Client: The target is a CoA-binding domain-containing protein from the TACK group, possibly just one domain of it: MVEVGKVAEDLRPFFEPSSIAVVGASRHVNKAGHVIFKNLAENKRKGLLRAELYPVNPKAKSILGFDCYPSLRRVPGPVELVVIVVPARLVPEIMRDAARKEARAIIIISPGFSEVGNHELEAAVVRIGRDAGMRILGPNCVGVFDP

The starting design is an 80-residue minibinder: QASLRFDRERYSPSGRSILRIWENIEEQLEKIANQKDDDDGDEDKEDKKEYKKEAKYMLKNVKKWRKEFERAAEKLLESQ

The two are predicted to dock like this:
Amino acid sequence: MVEVGKVAEDLRPFFEPSSIAVVGASRHVNKAGHVIFKNLAENKRKGLLRAELYPVNPKAKSILGFDCYPSLRRVPGPVELVVIVVPARLVPEIMRDAARKEARAIIIISPGFSEVGNHELEAAVVRIGRDAGMRILGPNCVGVFDP
Amino acid sequence: QASLRFDRERYSPSGRSILRIWENIEEQLEKIANQKDDDDGDEDKEDKKEYKKEAKYMLKNVKKWRKEFERAAEKLLESQ
Repeated sequence: MVEVGKVAEDLRPFFEPSSIAVVGASRHVNKAGHVIFKNLAENKRKGLLRAELYPVNPKAKSILGFDCYPSLRRVPGPVELVVIVVPARLVPEIMRDAARKEARAIIIISPGFSEVGNHELEAAVVRIGRDAGMRILGPNCVGVFDP
Repeated sequence: QASLRFDRERYSPSGRSILRIWENIEEQLEKIANQKDDDDGDEDKEDKKEYKKEAKYMLKNVKKWRKEFERAAEKLLESQ
């Protein structure tokens, strides 16, 4: 009863977030960060996605008509879902920034973790998420839906 | 979200919309990963090889966690 309601509340930010930041959004049409941000942006314009949507990339001032922020810390307001598409070595710092923004859900698209032998980096990311109460999807889905 | 009222009347869940968005993302990453040389670039050809490699890695990650995401969505949307 209460535990079931908590699991649903923990998962809600993945499906119905109030705000989404895409860290690693890009203008370059062949980059994954572009594909991801464009699809979210197009669906927001169609009214199918109501979340506030923030591209984050220190190398751009705007992406697809959205003001682009140099870091998560600079995003105005809360960020409930953070999608990460930057090199793996940068992900722990992004996770700490997400915790400061009180994020609840993290999706990591970036390669470069245990699949290439970087088990310590992956463990660090999981530990940061657990310590801050953030749920993580990817890169290997470790601990995603466990309390 | 502010759209709860609309969803309840029609049962048009926002969760199904975001699942469709991620499905589209996966499909477009797959197109980049498998694209042939359909542009006339010269230097751009080497850049596109790098983008294809990146898309292949990220596609694997998206496919893996999307299955977990869909299972979680079924539990969350378990309107039973």

What does the site look like?

Consultant: The target offers a hydrophobic surface of strand residues Ile107 and Leu137, loop residue Ile109 and helical Phe14, Phe15, Ala32, Val35 and Ile36. Polar residues such as Asn30, Lys31 and Asn39 border it, and the binder lays two helices across it. All structures and binding effects here are computed estimates, untested by experiment.

Client: Does the first step, F6W+A72S, compromise binding?

Consultant: Yes, predicted binding weakens. Binder position 6, in a loop, has no lasting target contact either way, and Ser72 in helix 2 meets target Phe145 as alanine does. Binder Tyr57 gains contacts, but Asn61 and Val62 lose their links to target Ile109, which may be the cost. The starting sequence remains the working design.

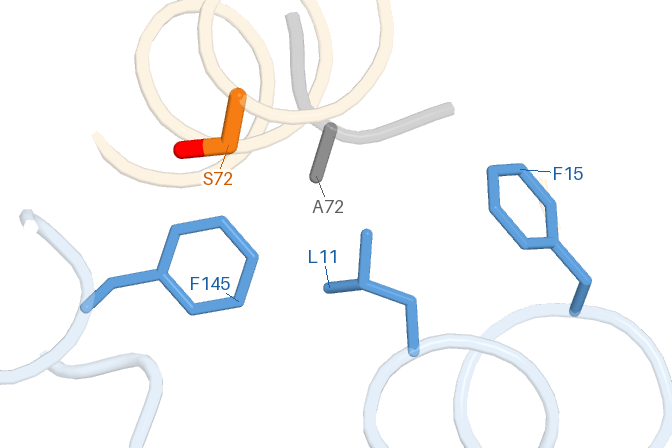
A72S beside target Leu11, Phe15 and Phe145, with the old side chain gray, the new one orange and target residues blue. Dashes in these pictures mark polar contacts in a single prediction; a bond that most other predictions lack is treated as absent in the text.

Client: Is F6Y+Y51H a neutral change?

Consultant: No, it is predicted to be detrimental and is dropped. Binder Tyr51 in helix 2 hydrogen-bonds to target His28 and rests against His28, Asn30 and Lys31. Histidine only grazes Lys31, probably lacking the reach to cover that loop. Binder Tyr6 makes no stable contact.

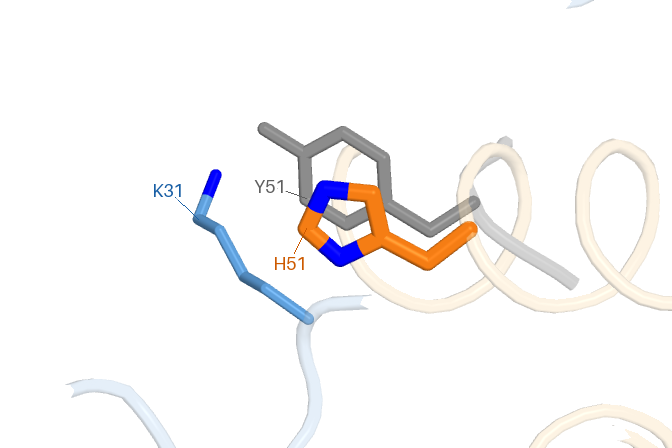
Y51H near target Lys31, with the old binder laid onto the new pose.

Client: Does the A72Y+L76M variant bind more or less avidly than the working design?

Consultant: About equally, by prediction, so it is not kept. Binder Tyr72 retains target Phe145, adds Val7 and Leu11, and hydrogen-bonds to the Ala8 backbone. Binder Met76 sits against Ala8 as leucine does. This end of helix 2 has room for a ring, but the added contacts bring no clear gain.

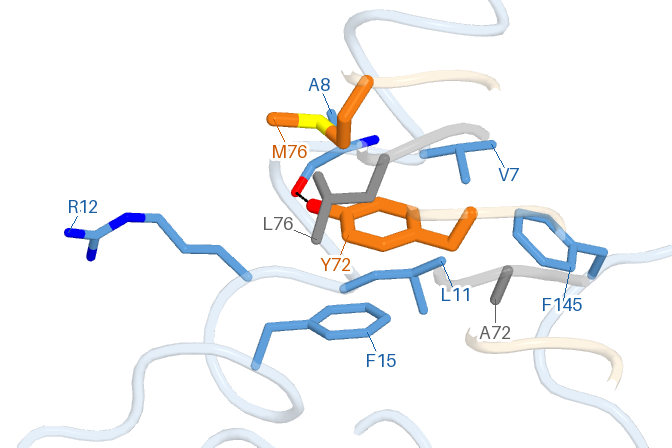
A72Y+L76M with target Val7, Ala8, Leu11, Arg12, Phe15 and Phe145.

Client: With Q35S+F69I, would binding suffer?

Consultant: No, it is expected to hold steady, and the working design stands. The binder's loop residue Gln35 only brushes target Asn30, so serine gives up little. In helix 2, Ile69 meets target Phe14, Phe15 and Leu137 just as phenylalanine does, suggesting this greasy patch needs no aromatic partner.

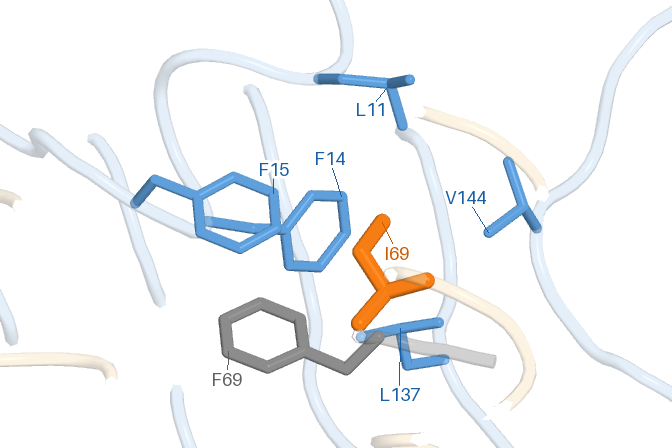
F69I among target Leu11, Phe14, Phe15, Leu137 and Val144.

Client: Does S14K+I32Y improve affinity?

Consultant: No, predicted affinity drops, and both helix 1 edits are discarded. Binder Lys14 leans on target Glu16, which serine hardly reaches. Binder Ile32 lies against target Asn30, whereas Tyr32 turns to Val35, and binder Ile25 loses Val35. The ring may crowd a useful contact, though neither edit is isolated.

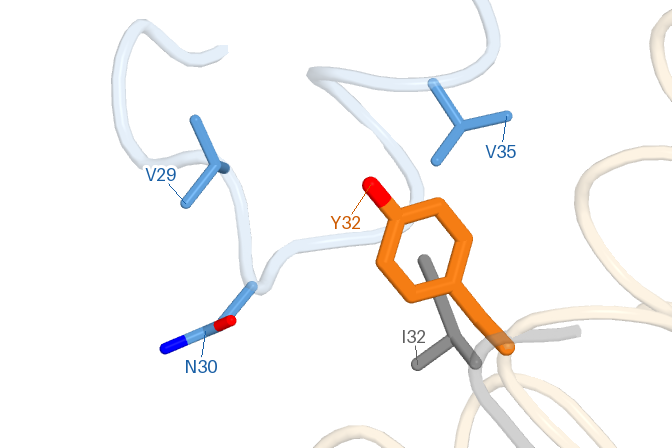
I32Y near target Val29, Asn30 and Val35.

Client: Does V62F+F69K compromise binding?

Consultant: Yes, in the model it does, so neither stays. Binder Val62 in helix 2 touches target Ile109; Phe62 finds no lasting partner, and binder Trp22 loses Ile109 too. Binder Lys69 keeps target Phe15 and Leu137 but loses Phe14. A charge in that nonpolar patch is plausibly costly, despite new contacts from binder Met58 and Lys64.

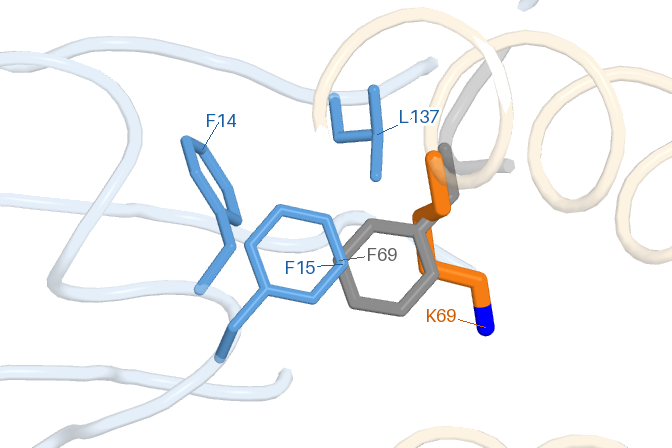
F69K against target Phe14, Phe15 and Leu137.

Client: Is F6L+E54V neutral for binding?

Consultant: No, it is predicted to be highly detrimental and is rejected. Binder Phe6 has no regular target contact, and Glu54 in helix 2 only skims target Asn30, Lys31 and Ala32. The variant cannot be placed reliably, and those faint contacts do not explain so large a loss. Removing a negative charge near Lys31 may matter, as may valine's poor fit in helices.

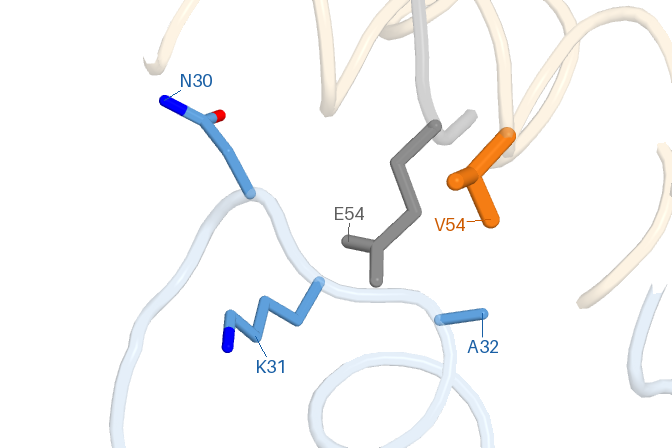
E54V with target Asn30, Lys31 and Ala32.

Client: Does Q1I+L29E bind more or less avidly?

Consultant: Far less avidly, the prediction says, so it is set aside. Binder Gln1 is a terminal residue with no settled contact, but Leu29 in helix 1 covers target Ala32 and Val35. The variant has no dependable binding arrangement. Forcing a carboxylate against those nonpolar residues is the likelier cause.

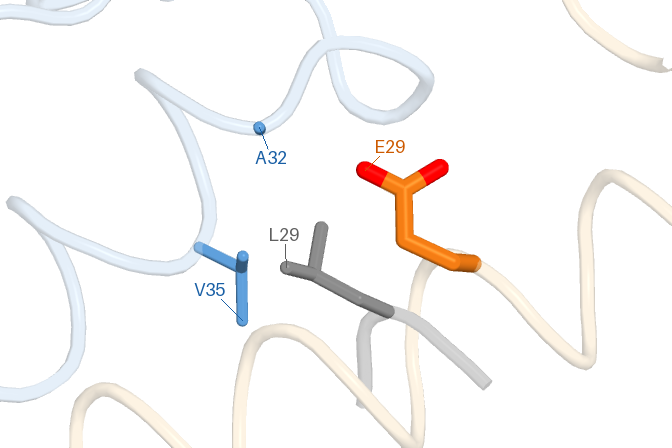
L29E beside target Ala32 and Val35.

Client: Would binding suffer with S14V+I21V?

Consultant: Yes, modelled binding suffers, and the pair is dropped. Binder Val14 gains contact with target Glu16, while Val21 in helix 1 keeps isoleucine's partners, target Asn39, Leu40 and Asn43. The contacts leave the loss unexplained, though the shorter side chain may fit less snugly.

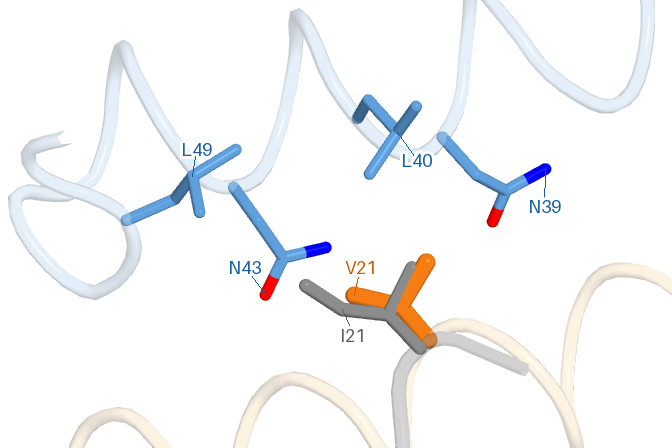
I21V among target Asn39, Leu40, Asn43 and Leu49.

Client: Does A2P+W65I improve affinity?

Consultant: Yes, predicted affinity improves, and this becomes the working design. Binder position 2 has no stable contact before or after. In helix 2, Trp65 covers target Ile107, Ile109 and Leu137, and isoleucine keeps Ile107 and Leu137. Binder Glu68 now reaches Leu137 and Phe69 reaches Ile107, although Trp22 loses target Ile36. Trimming the bulky ring may let the helix settle against the strands, but a contribution from the proline cannot be excluded.

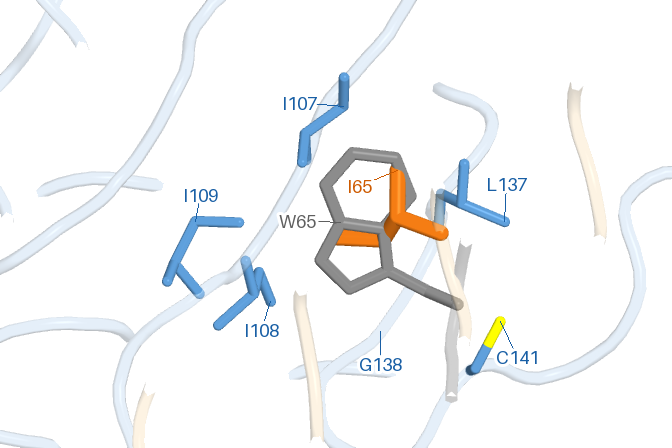
W65I with target Ile107, Ile108, Ile109, Leu137, Gly138 and Cys141.

Client: Does I21W+Q80N compromise binding relative to that working design?

Consultant: Yes, the prediction is weaker, so it is not adopted. Binder Trp21 keeps target Asn39 and Leu40, trades Asn43 for Ile36 and Val83, and hydrogen-bonds to the Ile36 backbone. Binder Asn24 gains a hydrogen bond to Asn39, but Ile25 and Gln28 lose their hold on it. The large ring seems to unsettle helix 1. Binder position 80 stays free of lasting contact.

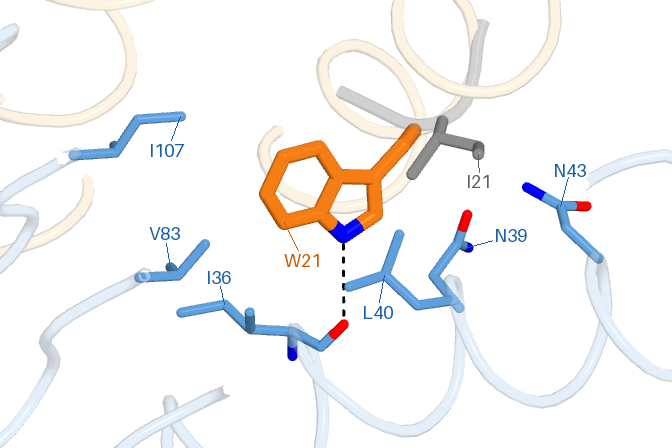
I21W among target Ile36, Asn39, Leu40, Asn43, Val83 and Ile107.

Client: Is N61R+I65A neutral?

Consultant: No, the computed loss is large, and both are discarded. Binder Asn61 in helix 2 hydrogen-bonds to the backbone of target Ile109 and Ser110. Arginine gives that up for a salt bridge with target Glu115 and packing that extends to Pro111 and Pro139. Binder Ala65 hardly reaches Ile109 or Leu137, and Phe69 loses Ile107. The salt bridge apparently cannot offset the missing backbone bonds and hydrophobic bulk.

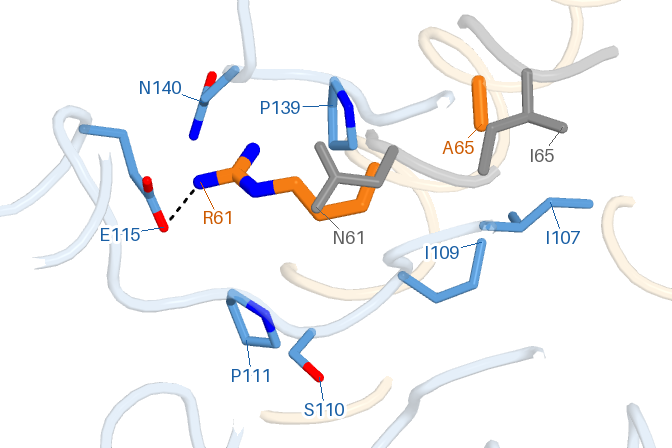
N61R+I65A with target Ile107, Ile109, Ser110, Pro111, Glu115, Pro139 and Asn140.

Client: Does Y11N+S14L bind more or less avidly?

Consultant: About equally in the model, so the working design stays. The binder's loop residue Tyr11 hydrogen-bonds to the target's Ala8 backbone and touches Ala8, Arg12 and Glu16. Asparagine loses all of that, while binder Leu14 picks up Glu16. Either the edits offset each other or this edge matters little.

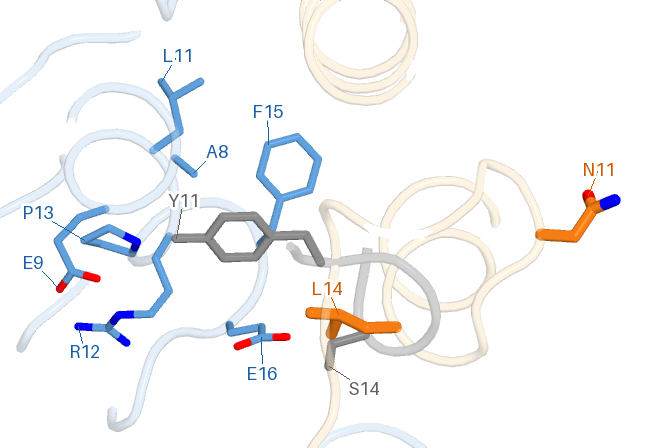
Y11N+S14L near target Ala8, Glu9, Leu11, Arg12, Pro13, Phe15 and Glu16.

Client: With I25Q+E54N, would binding suffer?

Consultant: Yes, severely by prediction, so neither is kept. Binder Ile25 in helix 1 nestles against target Val35, Ile36 and Asn39, and Glu54 forms a salt bridge with target Lys31 in the working design. The variant yields no trustworthy complex. Glutamine puts a polar group on a largely nonpolar surface and asparagine removes the charge pairing; either could be responsible.

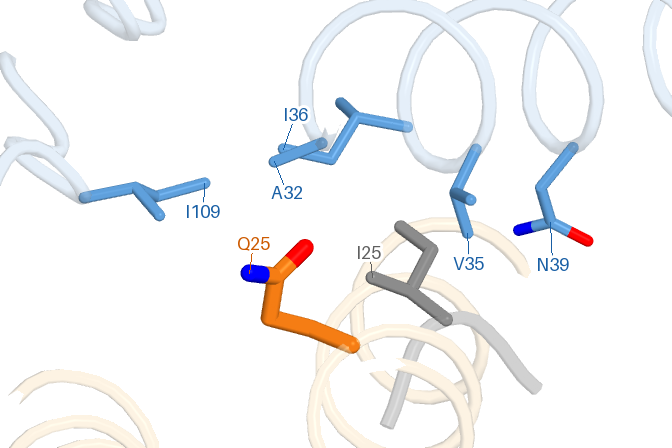
I25Q with target Ala32, Val35, Ile36, Asn39 and Ile109.

Client: Does S17E+E68R improve affinity?

Consultant: No, predicted affinity is steady, and the pair is not carried forward. Binder Glu17 in helix 1 rests on target Leu48, which serine just brushes. Binder Arg68 keeps target Leu137 and swaps Cys141 for Phe145. Reversing that charge seems tolerable, perhaps because both side chains can pack through their carbon stems.

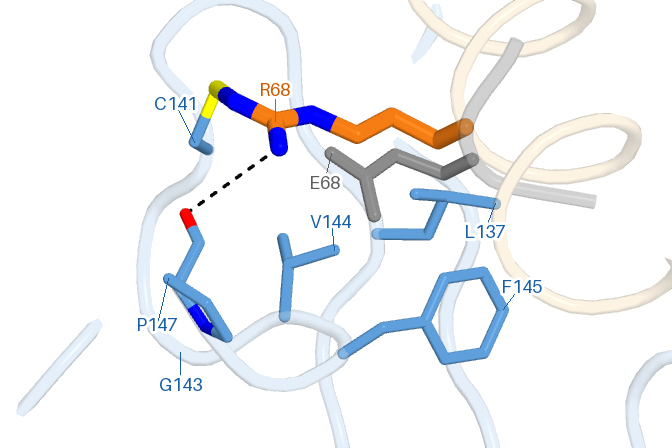
E68R near target Leu137, Cys141, Gly143, Val144, Phe145 and Pro147.

Client: Does I18M+F69M compromise binding?

Consultant: No, it is a predicted improvement and becomes the working design. Binder Ile18 in helix 1 touches target Phe15, and methionine extends to Pro17 and Leu40 as well. Binder Met69 keeps target Phe14, Phe15 and Leu137 but gives up Ile107, while Ala72 gains target Leu11 and Ala73 gains Phe15. Flexible nonpolar chains may mold better around Phe15, though the credit belongs to the pair.

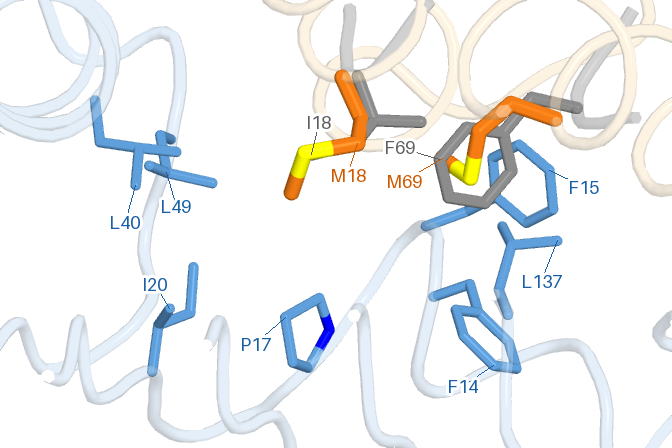
I18M+F69M with target Phe14, Phe15, Pro17, Ile20, Leu40, Leu49 and Leu137.

Client: Which design is best overall?

Consultant: That one, carrying A2P+I18M+W65I+F69M. It is predicted to bind far better than the start, with a confidently modelled interface: QPSLRFDRERYSPSGRSMLRIWENIEEQLEKIANQKDDDDGDEDKEDKKEYKKEAKYMLKNVKKIRKEMERAAEKLLESQ

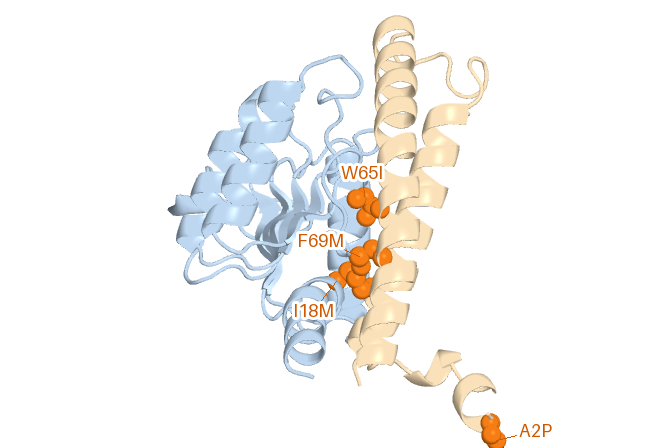
The whole final complex, with the target pale blue, the binder pale orange and side chains that differ from the start as orange spheres.

Client: So what does this target want from a binder?

Consultant: The predictions favor well-fitted nonpolar side chains on both helices. In helix 1, binder Met18 reaches target Phe15, Pro17 and Leu40, Ile21 meets Leu40, Trp22 covers Val83, Ile107 and Ile109, and Ile25 and Leu29 flank Val35. In helix 2, binder Met58 and Val62 hold target Ile109, while medium-sized Ile65 and Met69 cover Ile107, Leu137, Phe14 and Phe15.

Around that core, they favor keeping binder Tyr51 against target His28, Glu54 paired with Lys31, Gln28 hydrogen-bonded to Asn39 and Asn61 bonded to the Ile109 backbone. Binder positions 17, 68, 72 and 76 appear to allow some variation.

Every step pairs two edits, so the warnings are inferences. The predictions disfavor polar or charged residues at binder positions 25, 29 and 69, bulky rings at 21, 32 and 62, valine at 21, alanine at 65, arginine at 61 and losing the acid at 54. Every variant replacing binder Phe6 also fares worse, so it is safer left alone despite its lack of steady target contact.